Changing a helical minibinder against a GspH domain protein

The starting design was a 68-residue minibinder that laid two helices against a general secretion pathway GspH domain-containing protein from Comamonas. All structures and binding effects described here were predicted by computer, not measured in a laboratory.

Target sequence: MVRSAMSSAAGEFQASVLRARNEAANKNICTTMCLSTTTNADAPSCDTKGENDWQKGWIIFLNLDCDSSLNSPKKSNDVFFVRQDGDPNILIQSQSSPAVRKISFNSRGYNALSNATELDLIYQTSNNINTKKYGINICLDALGRTRLIPGNNSCSNYK

Starting binder sequence: QESRRERFKALQRFMRAELRADLEFIEKYAGADNEEEQERFLEEQQRKYEQFDEEEEQFFRRLDAASQ

Predicted complex (target, then binder):
């Protein structure tokens, strides 16, 4: 069922953000969650080629130097969560410019984004007509909190 | 430390409950002509998130005071 698959995808993304935040706070370290198209590799890394669909996969890793520019985990054991690519009919795309493809948390569990951002969760098939009406928006504020709102609403109203 | 563990559990409980509430509302009302109902729900959820944020801030203030 399309709506159930959308809810599952939104829940997985939000749970991952929470996991990254909590590991950082719990272990008093920094973590990074990033879009990754190499999730099947022995040493997965953040995508650096402009992918904007988080449904291609993502990873979460320990970032001990708190280097927000880090794309390759220093050790393979620093990766503590991998989400393989998901339903190809569901897109999770950042609306910001530049797109948000990496979310980092400091040891207090805070994310230092310059702006709040919105990721659109959109159902799309070759025969799909209009999925924004049935979509979900994932609101990610500058402190790393996430909220889910119906896709016909704007995250800017909930900063 | 054990108080950090309890805060972690509190966060997990909050996120499970409020994520479920968000998803149940979206599944029930997405695509319907119900703007007033959506606004009321989103305001309620915003209050819950703000309350939880205040609780986390109070926790960190107590922790800072205890750790010199």
């Amino acid at each position: 069922m399309v709506r159930s698959a959308m809810s599952s995808a939104a829940g997985e993304f939000q749970a991952s953000v929470l996991r990254a935040r909590n590991e950082a706070a719990n272990k008093n370290i920094c973590t990074t969650m990033c879009l990754s198209t190499t999730t099947n590799a022995d040493a997965p890394s953040c995508d650096t080629k402009g992918e904007n669909d988080w449904q291609k996969g993502w990873i979460i890793f320990l970032n001990l130097d708190c280097d927000s520019s880090l794309n390759s985990p220093k050790k393979s054991n620093d990766v503590f969560f991998v989400r393989q690519d998901g339903d190809p009919n569901i897109l999770i795309q950042s609306q910001s410019s530049p797109a948000v493809r990496k979310i980092s948390f400091n040891s207090r569990g805070y994310n230092a984004l310059s702006n709040a951002t919105e990721l659109d969760l959109i159902y799309q098939t070759s025969n799909n007509i209009n999925t924004k009406k049935y979509g979900i928006n994932i609101c990610l504020d500058a402190l790393g909190r996430t909220r889910l709102i119906p896709g016909n609403n704007s995250c800017s109203n909930y900063k | 430390q054990e108080s950090r563990r309890e805060r972690f559990k509190a966060l997990q409980r909050f996120m499970r409950a409020e994520l479920r509430a968000d998803l149940e509302f979206i599944e029930k009302y997405a695509g319907a002509d119900n703007e007033e109902e959506q606004e009321r729900f989103l305001e309620e959820q915003q209050r819950k998130y703000e309350q939880f944020d205040e609780e986390e801030e109070q926790f960190f203030r107590r922790l800072d005071a205890a750790s010199q």

The binder's first helix set Leu11 and Met15 against target Leu18, and Leu19, Leu23 and Ile26 around target Leu148. Its second helix formed salt bridges with target Arg21, Arg108 and Arg145. Below, changed residues always belong to the binder, and the partners they touched to the target.

The first candidate changed Phe8 to Leu, at a first-helix position with no steady partner. It ranked about level with the start, which remained the running best. Leu8 touched Ala25 and Asn26 in a shifted pose, where gains and losses elsewhere may have cancelled.

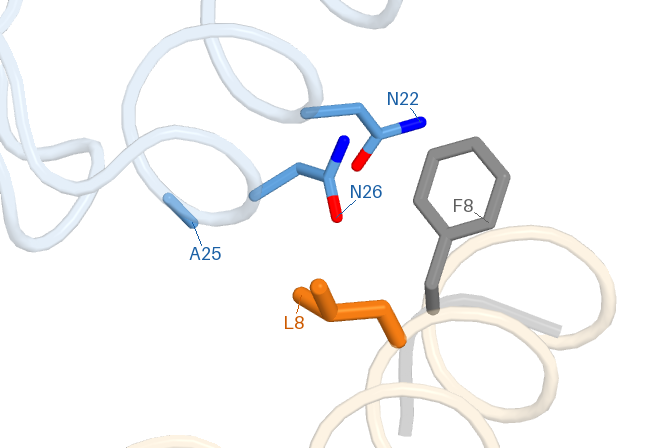
Phe8 to Leu near target Asn22, Ala25 and Asn26, with the old side chain gray, the new one orange and target residues blue. These views use one predicted model apiece and draw its polar contacts as dashes; a bond that most other predictions lack is treated as absent in the text.

Next came Leu19 to Ile, Asp53 to Leu and Phe60 to Met. Leu19 had touched Gly11, Gln14 and Leu148; on the second helix, Asp53 had paired with Arg145 and Phe60 had rested on Arg108. The candidate ranked higher and became the running best. Ile19 met Gln14 and Leu18, while the other two had no steady partners. Binder Phe8, Gln12 and Met15 all gained target Arg21, so a better-seated first helix may have helped.

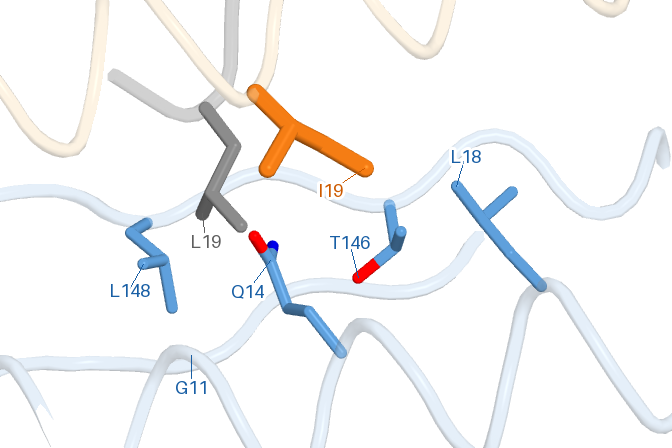
Leu19 to Ile near target Gln14, Leu18 and Leu148.

Ile26 to Met altered a first-helix residue that now touched only Ile136. The result was expected to be a stronger binder and was kept. Met26 reached Leu148, Ile149 and Pro150 as well, suggesting that a longer, flexible side chain fitted this hydrophobic patch better.

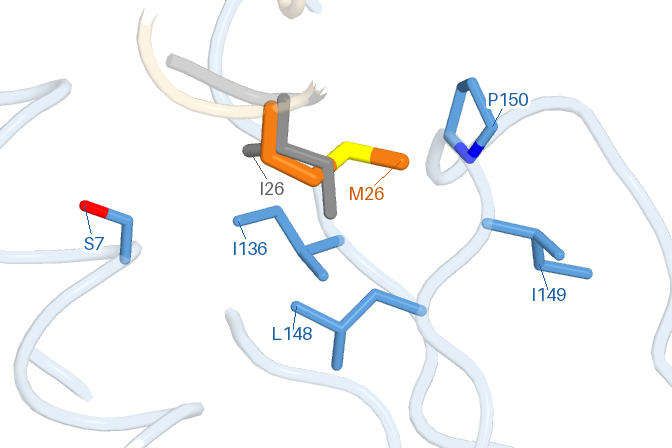
Ile26 to Met near target Ile136, Leu148, Ile149 and Pro150.

Phe8 to Lys and Gln38 to Lys replaced one residue lying against Arg21, Asn22 and Ala25 and another against Pro150. This candidate ranked far lower. It could not be placed reliably on the target, leaving no contacts to explain which change mattered.

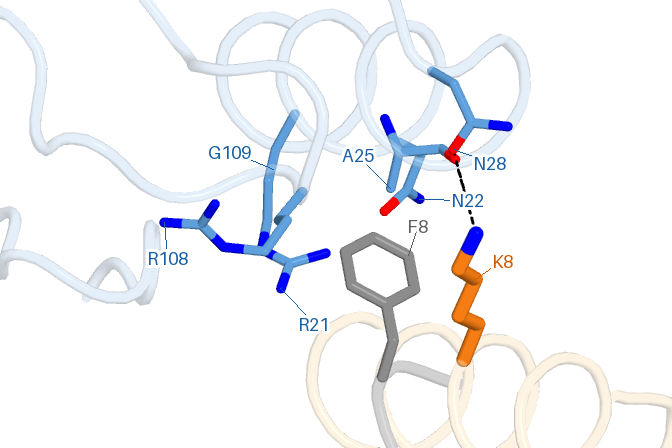
Phe8 to Lys near target Arg21, Asn22 and Ala25.

Another candidate combined Phe8 to Gln, Met15 to Val and Glu27 to Ser. Phe8 had those same partners, Met15 lay against Leu18, Arg21 and Arg145, and Glu27 hydrogen-bonded to Ser4 and Ser7. A much weaker binder was expected. No dependable pose emerged; shortening Met15 was one possible cause.

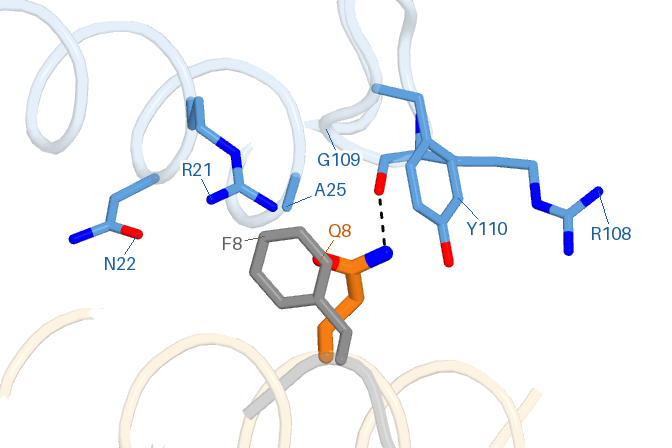
Phe8 to Gln near target Arg21, Asn22 and Ala25.

Phe8 to Lys was then combined with Leu23 to Val and Leu42 to Trp. Phe8 still lay by Arg21, Leu23 touched Ser7, Gly11 and Leu148, and Leu42 touched Ile149 and Tyr158. The candidate ranked far lower, and its placement was uncertain. Tryptophan may have been too bulky, though its effect was not isolated.

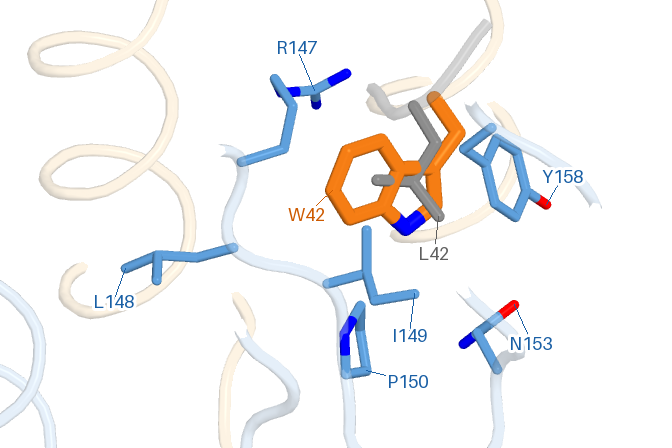
Leu42 to Trp, overlaid on the earlier pose, near target Ile149 and Tyr158.

Gln45 to Ser shortened a second-helix residue that leaned on Arg147. It ranked lower and was dropped. Ser45 hydrogen-bonded to Arg147, but the pose shifted and binder Phe8 and Gln12 lost target Arg21. The cost may have come from that rearrangement more than from serine's local chemistry.

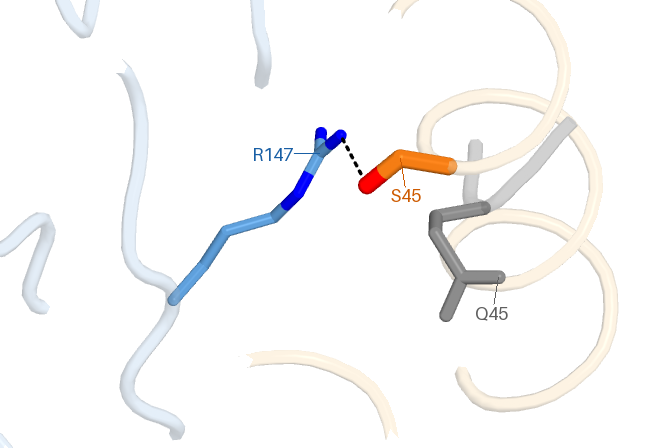
Gln45 to Ser beside target Arg147.

Met26 to Tyr, Glu35 to Gln and Tyr49 to Glu followed. Met26 had covered the patch around Ile136, Glu35 had grazed Asn152, and Tyr49 had rested on Arg145. This was expected to be a far weaker binder. It had no trustworthy pose, perhaps because a rigid ring fitted poorly at 26 or a useful ring was lost at 49.

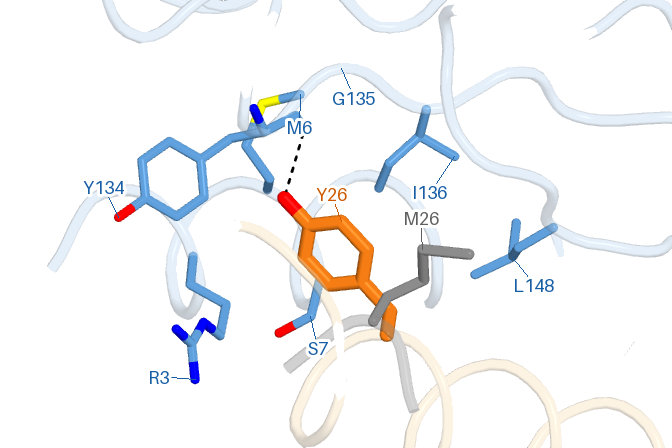
Met26 to Tyr near target Tyr134, Ile136 and Leu148.

Glu18 to Asn and Glu56 to Thr removed two acids, the first bridging to Arg145 and Arg147, the second now without a steady partner. The pair ranked higher and was carried forward. In a shifted pose, Asn18 hydrogen-bonded to the Thr146 backbone and Thr56 to Arg145, while binder Phe25 and Tyr29 gained target Pro150. Short, neutral hydrogen-bonding groups apparently suited this strand, despite its arginines.

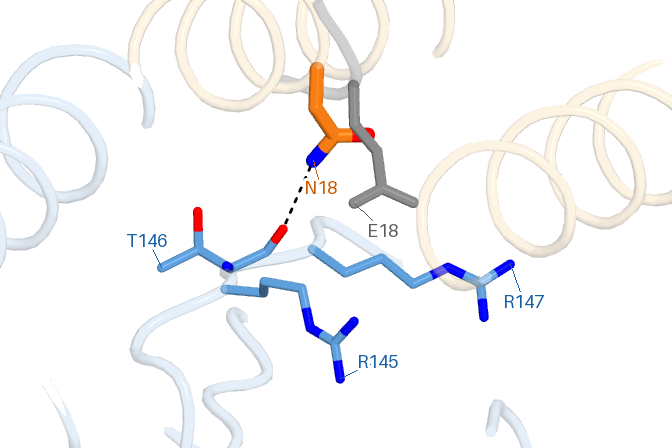
Glu18 to Asn near target Arg145, Thr146 and Arg147.

The next candidate carried Phe14 to Arg, Ala30 to His and Gln45 to Ser. Phe14 had no steady partner, Ala30 touched Arg3, and Gln45 bonded to Arg147 and the Leu148 backbone. Expected to be a stronger binder, it became the running best. His30 reached Tyr134 and Ile136 besides Arg3, Ser45 bonded to Arg147, and Arg14 made no lasting contact. Histidine's wider reach was a plausible but unproven contributor.

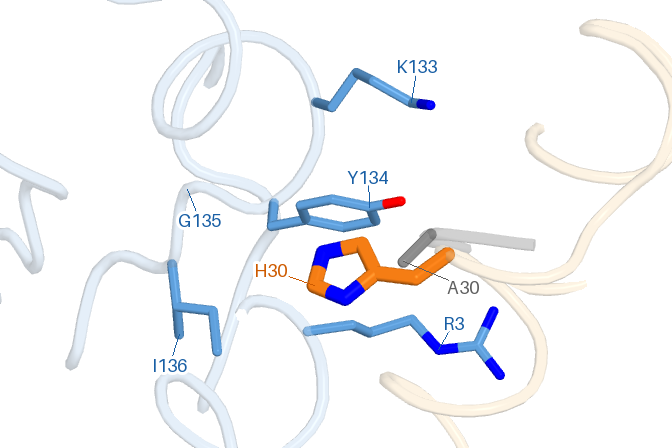
Ala30 to His near target Arg3, Tyr134 and Ile136.

Asp22 to His was tried with Met60 to Tyr. Asp22 had lain against Arg147 and bonded to Gln14 and the Leu148 backbone, while Met60 touched Tyr110. The pair ranked much lower. In a different pose, His22 kept only Gln14, and Tyr60 met Ala25 and Arg108. Losing aspartate's backbone hydrogen bond may have released an anchor.

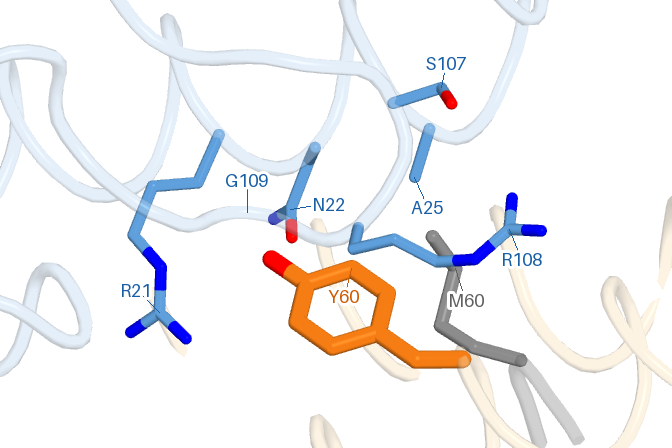
Met60 to Tyr near target Ala25 and Arg108, with the old binder overlaid on the new pose.

Gly31 to Trp and Gln46 to Ile changed a residue that brushed Arg3 and one that hydrogen-bonded to Arg147. A far weaker binder was expected, with no reliable placement. Isoleucine's side chain cannot make that bond and tryptophan adds considerable bulk, so either could have contributed.

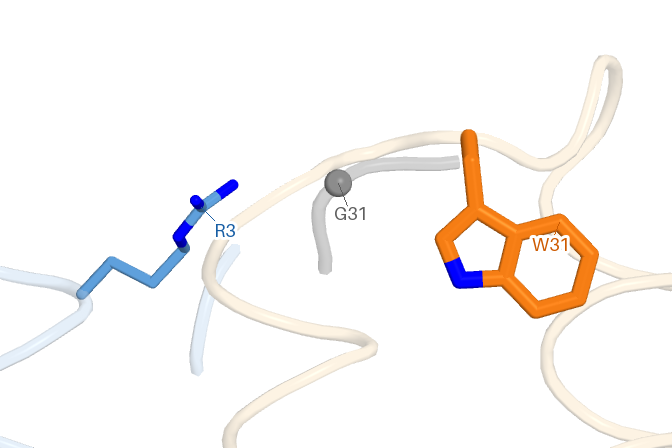
Gly31 to Trp, overlaid on the earlier pose, beside target Arg3.

Then came Met15 to Trp, Leu42 to Tyr and Tyr49 to Glu. Met15 had touched Leu18, Arg21 and Arg145, Leu42 had met Tyr158, and Tyr49 had lain on Arg147 and Lys159. This candidate ranked far below the running best and found no convincing pose. The new rings may have crowded the interface, and glutamate's opposite charge to the nearby basic residues did not rescue it.

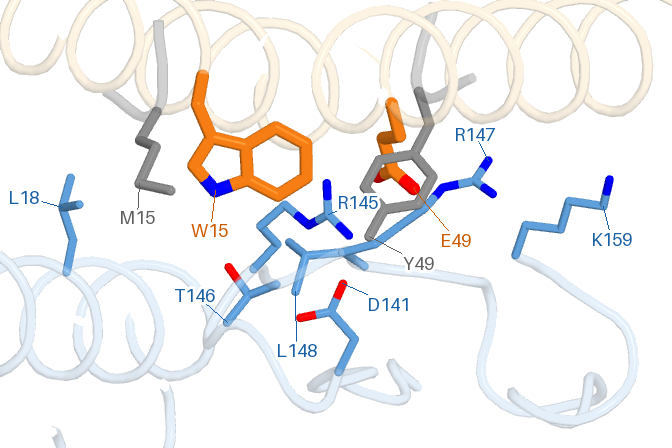
Met15 to Trp and Tyr49 to Glu, overlaid on the earlier pose, near target Leu18, Arg145, Arg147 and Lys159.

Ile19 to Asp, Tyr29 to Val and Gln46 to Ser came together. Ile19 had touched Gln14 and Leu18, Tyr29 had covered Pro150, and Gln46 had bonded to Arg147. The result ranked much lower. Asp19 hydrogen-bonded to Gln14 and Thr146 but lost Leu18, Val29 only grazed Pro150, and Ser46 kept the Arg147 bond. The added hydrogen bonds probably could not repay the lost hydrophobic contact and the cost of stripping water from a charge.

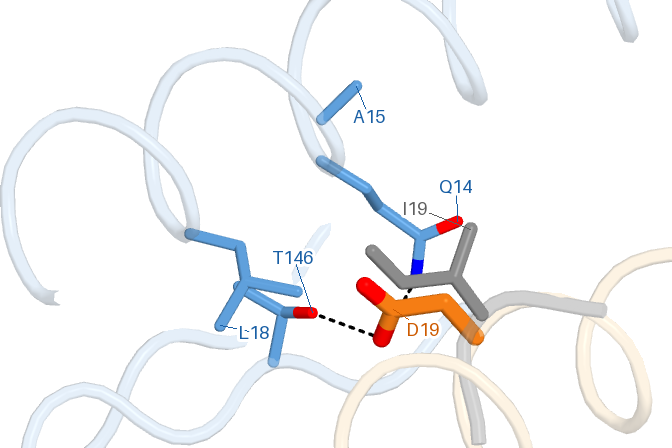
Ile19 to Asp near target Gln14, Leu18 and Thr146.

Phe8 to Lys was next joined by Glu24 to Ala and Glu57 to Asp. Phe8 now touched only Ala25, Glu24 had no steady partner, and Glu57 paired with Arg145. This candidate ranked higher and became the running best. Lys8 hydrogen-bonded to the Ala25 backbone, Ala24 stayed free, and Asp57 kept the salt bridge. Lysine may have been easier to accommodate once position 8 had left target Arg21, although its companion changes also differed from before.

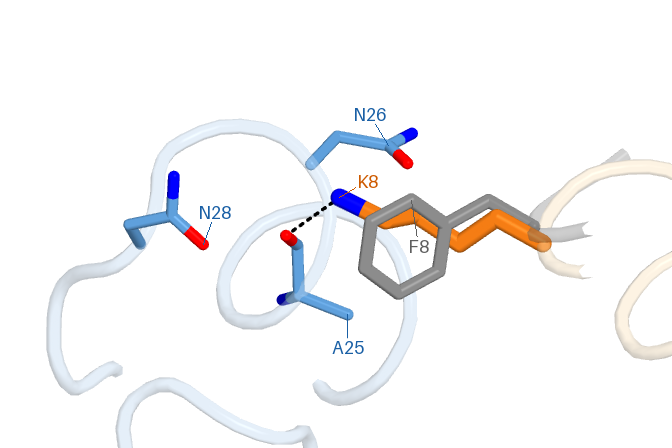
Phe8 to Lys near target Ala25, Asn26 and Asn28.

Gln1 to Gly, Arg16 to Ala and Gln46 to Asn altered, respectively, the free chain end, a contact with Leu18 and the bond to Arg147. The candidate was expected to be a much weaker binder. It sat differently, with Gly1 and Ala16 lacking partners and Asn46 touching Arg147 and bonding to the Leu148 backbone. Reduced cover over target Leu18 may have contributed.

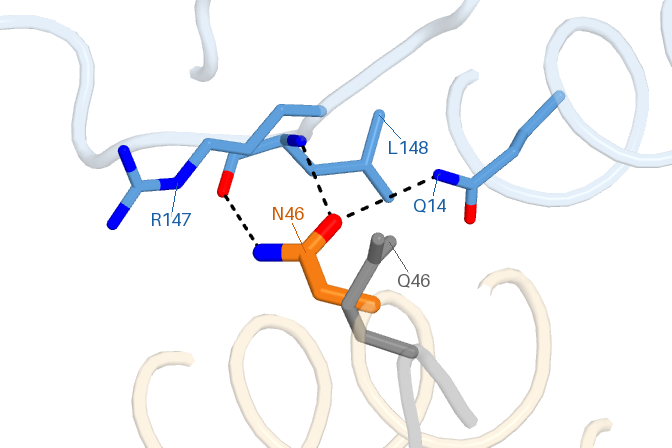
Gln46 to Asn near target Arg147 and Leu148, with the old binder overlaid on the new pose.

Leu23 to Thr, His30 to Asn and Met60 to Tyr followed. Leu23 had touched Ser7 and Gly11, His30 had met Arg3, Tyr134 and Ile136, and Met60 had lain on Tyr110 and Leu143. The combination ranked lower. Tyr60 added hydrogen bonds to Arg21 and the Leu143 backbone, but Thr23 lost steady contact and Asn30 kept only Arg3. The first helix's losses seemingly outweighed the gains.

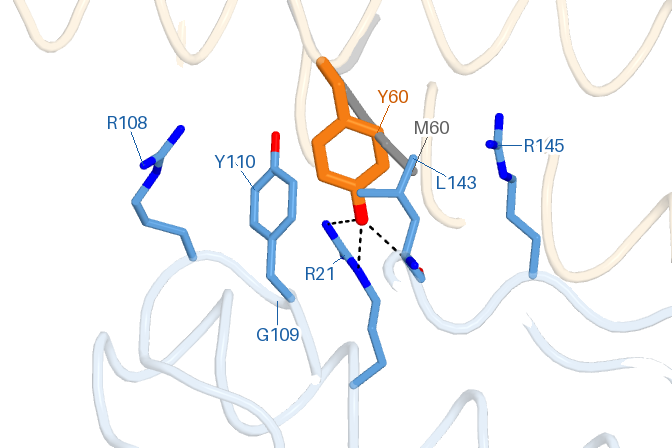
Met60 to Tyr near target Arg21, Tyr110 and Leu143.

Another candidate carried Leu11 to Met, Glu27 to Arg and Thr56 to Ala. Leu11 had brushed Arg21, Glu27 had paired with Arg3, and Thr56 had bonded to Arg145. It ranked far lower. Met11 and Arg27 had no steady partners, and Ala56 scarcely reached Arg145. Repulsion from target Arg3 and the missing threonine hydroxyl were both plausible causes.

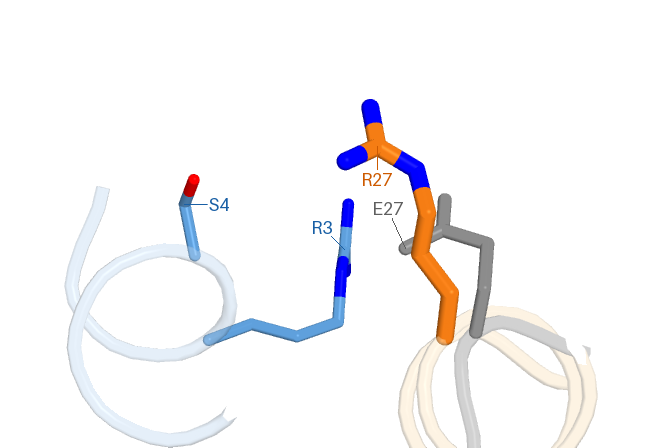
Glu27 to Arg near target Arg3 and Ser4.

The overall best was the candidate that introduced Lys8, Ala24 and Asp57, retaining the binder's earlier changes to Arg14, Asn18, Ile19, Met26, His30, Ser45, Leu53, Thr56 and Met60. It ranked far higher than the start, with a confidently predicted interface.

Final binder sequence: QESRRERKKALQRRMRANIRADLAFMEKYHGADNEEEQERFLEESQRKYEQFLEETDQFMRRLDAASQ

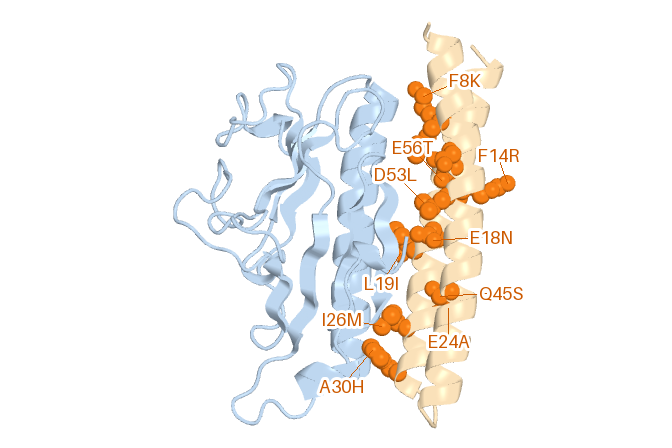
The whole final complex, with the target pale blue, the binder pale orange and side chains that differ from the start as orange spheres.

On the binder's first helix, the predictions favored hydrophobic side chains of moderate size: Met15 and Ile19 over target Leu18, Leu23 by target Ser7 and Gly11, and Met26 on target Ile136 and Leu148. Only Met26 was shown to help as a lone change. Rings extended this surface, with binder Phe25 and Tyr29 on target Pro150 and binder His30 on target Tyr134.

Around that core, they favored hydrogen bonds from binder Asn18 and Asp22 to the target's strand backbone, and from binder Ser45, Gln46 and Thr56 to target Arg147 and Arg145. Acids at binder positions 27, 57 and 64 matched target Arg3, Arg145 and Arg108, respectively. Judging only from combined changes, the predictions argued against bulky rings at binder positions 15, 22, 26, 31 and 42, acids at 19 and 49, a positive charge at 27, and replacing Gln46 or putting tyrosine at 60.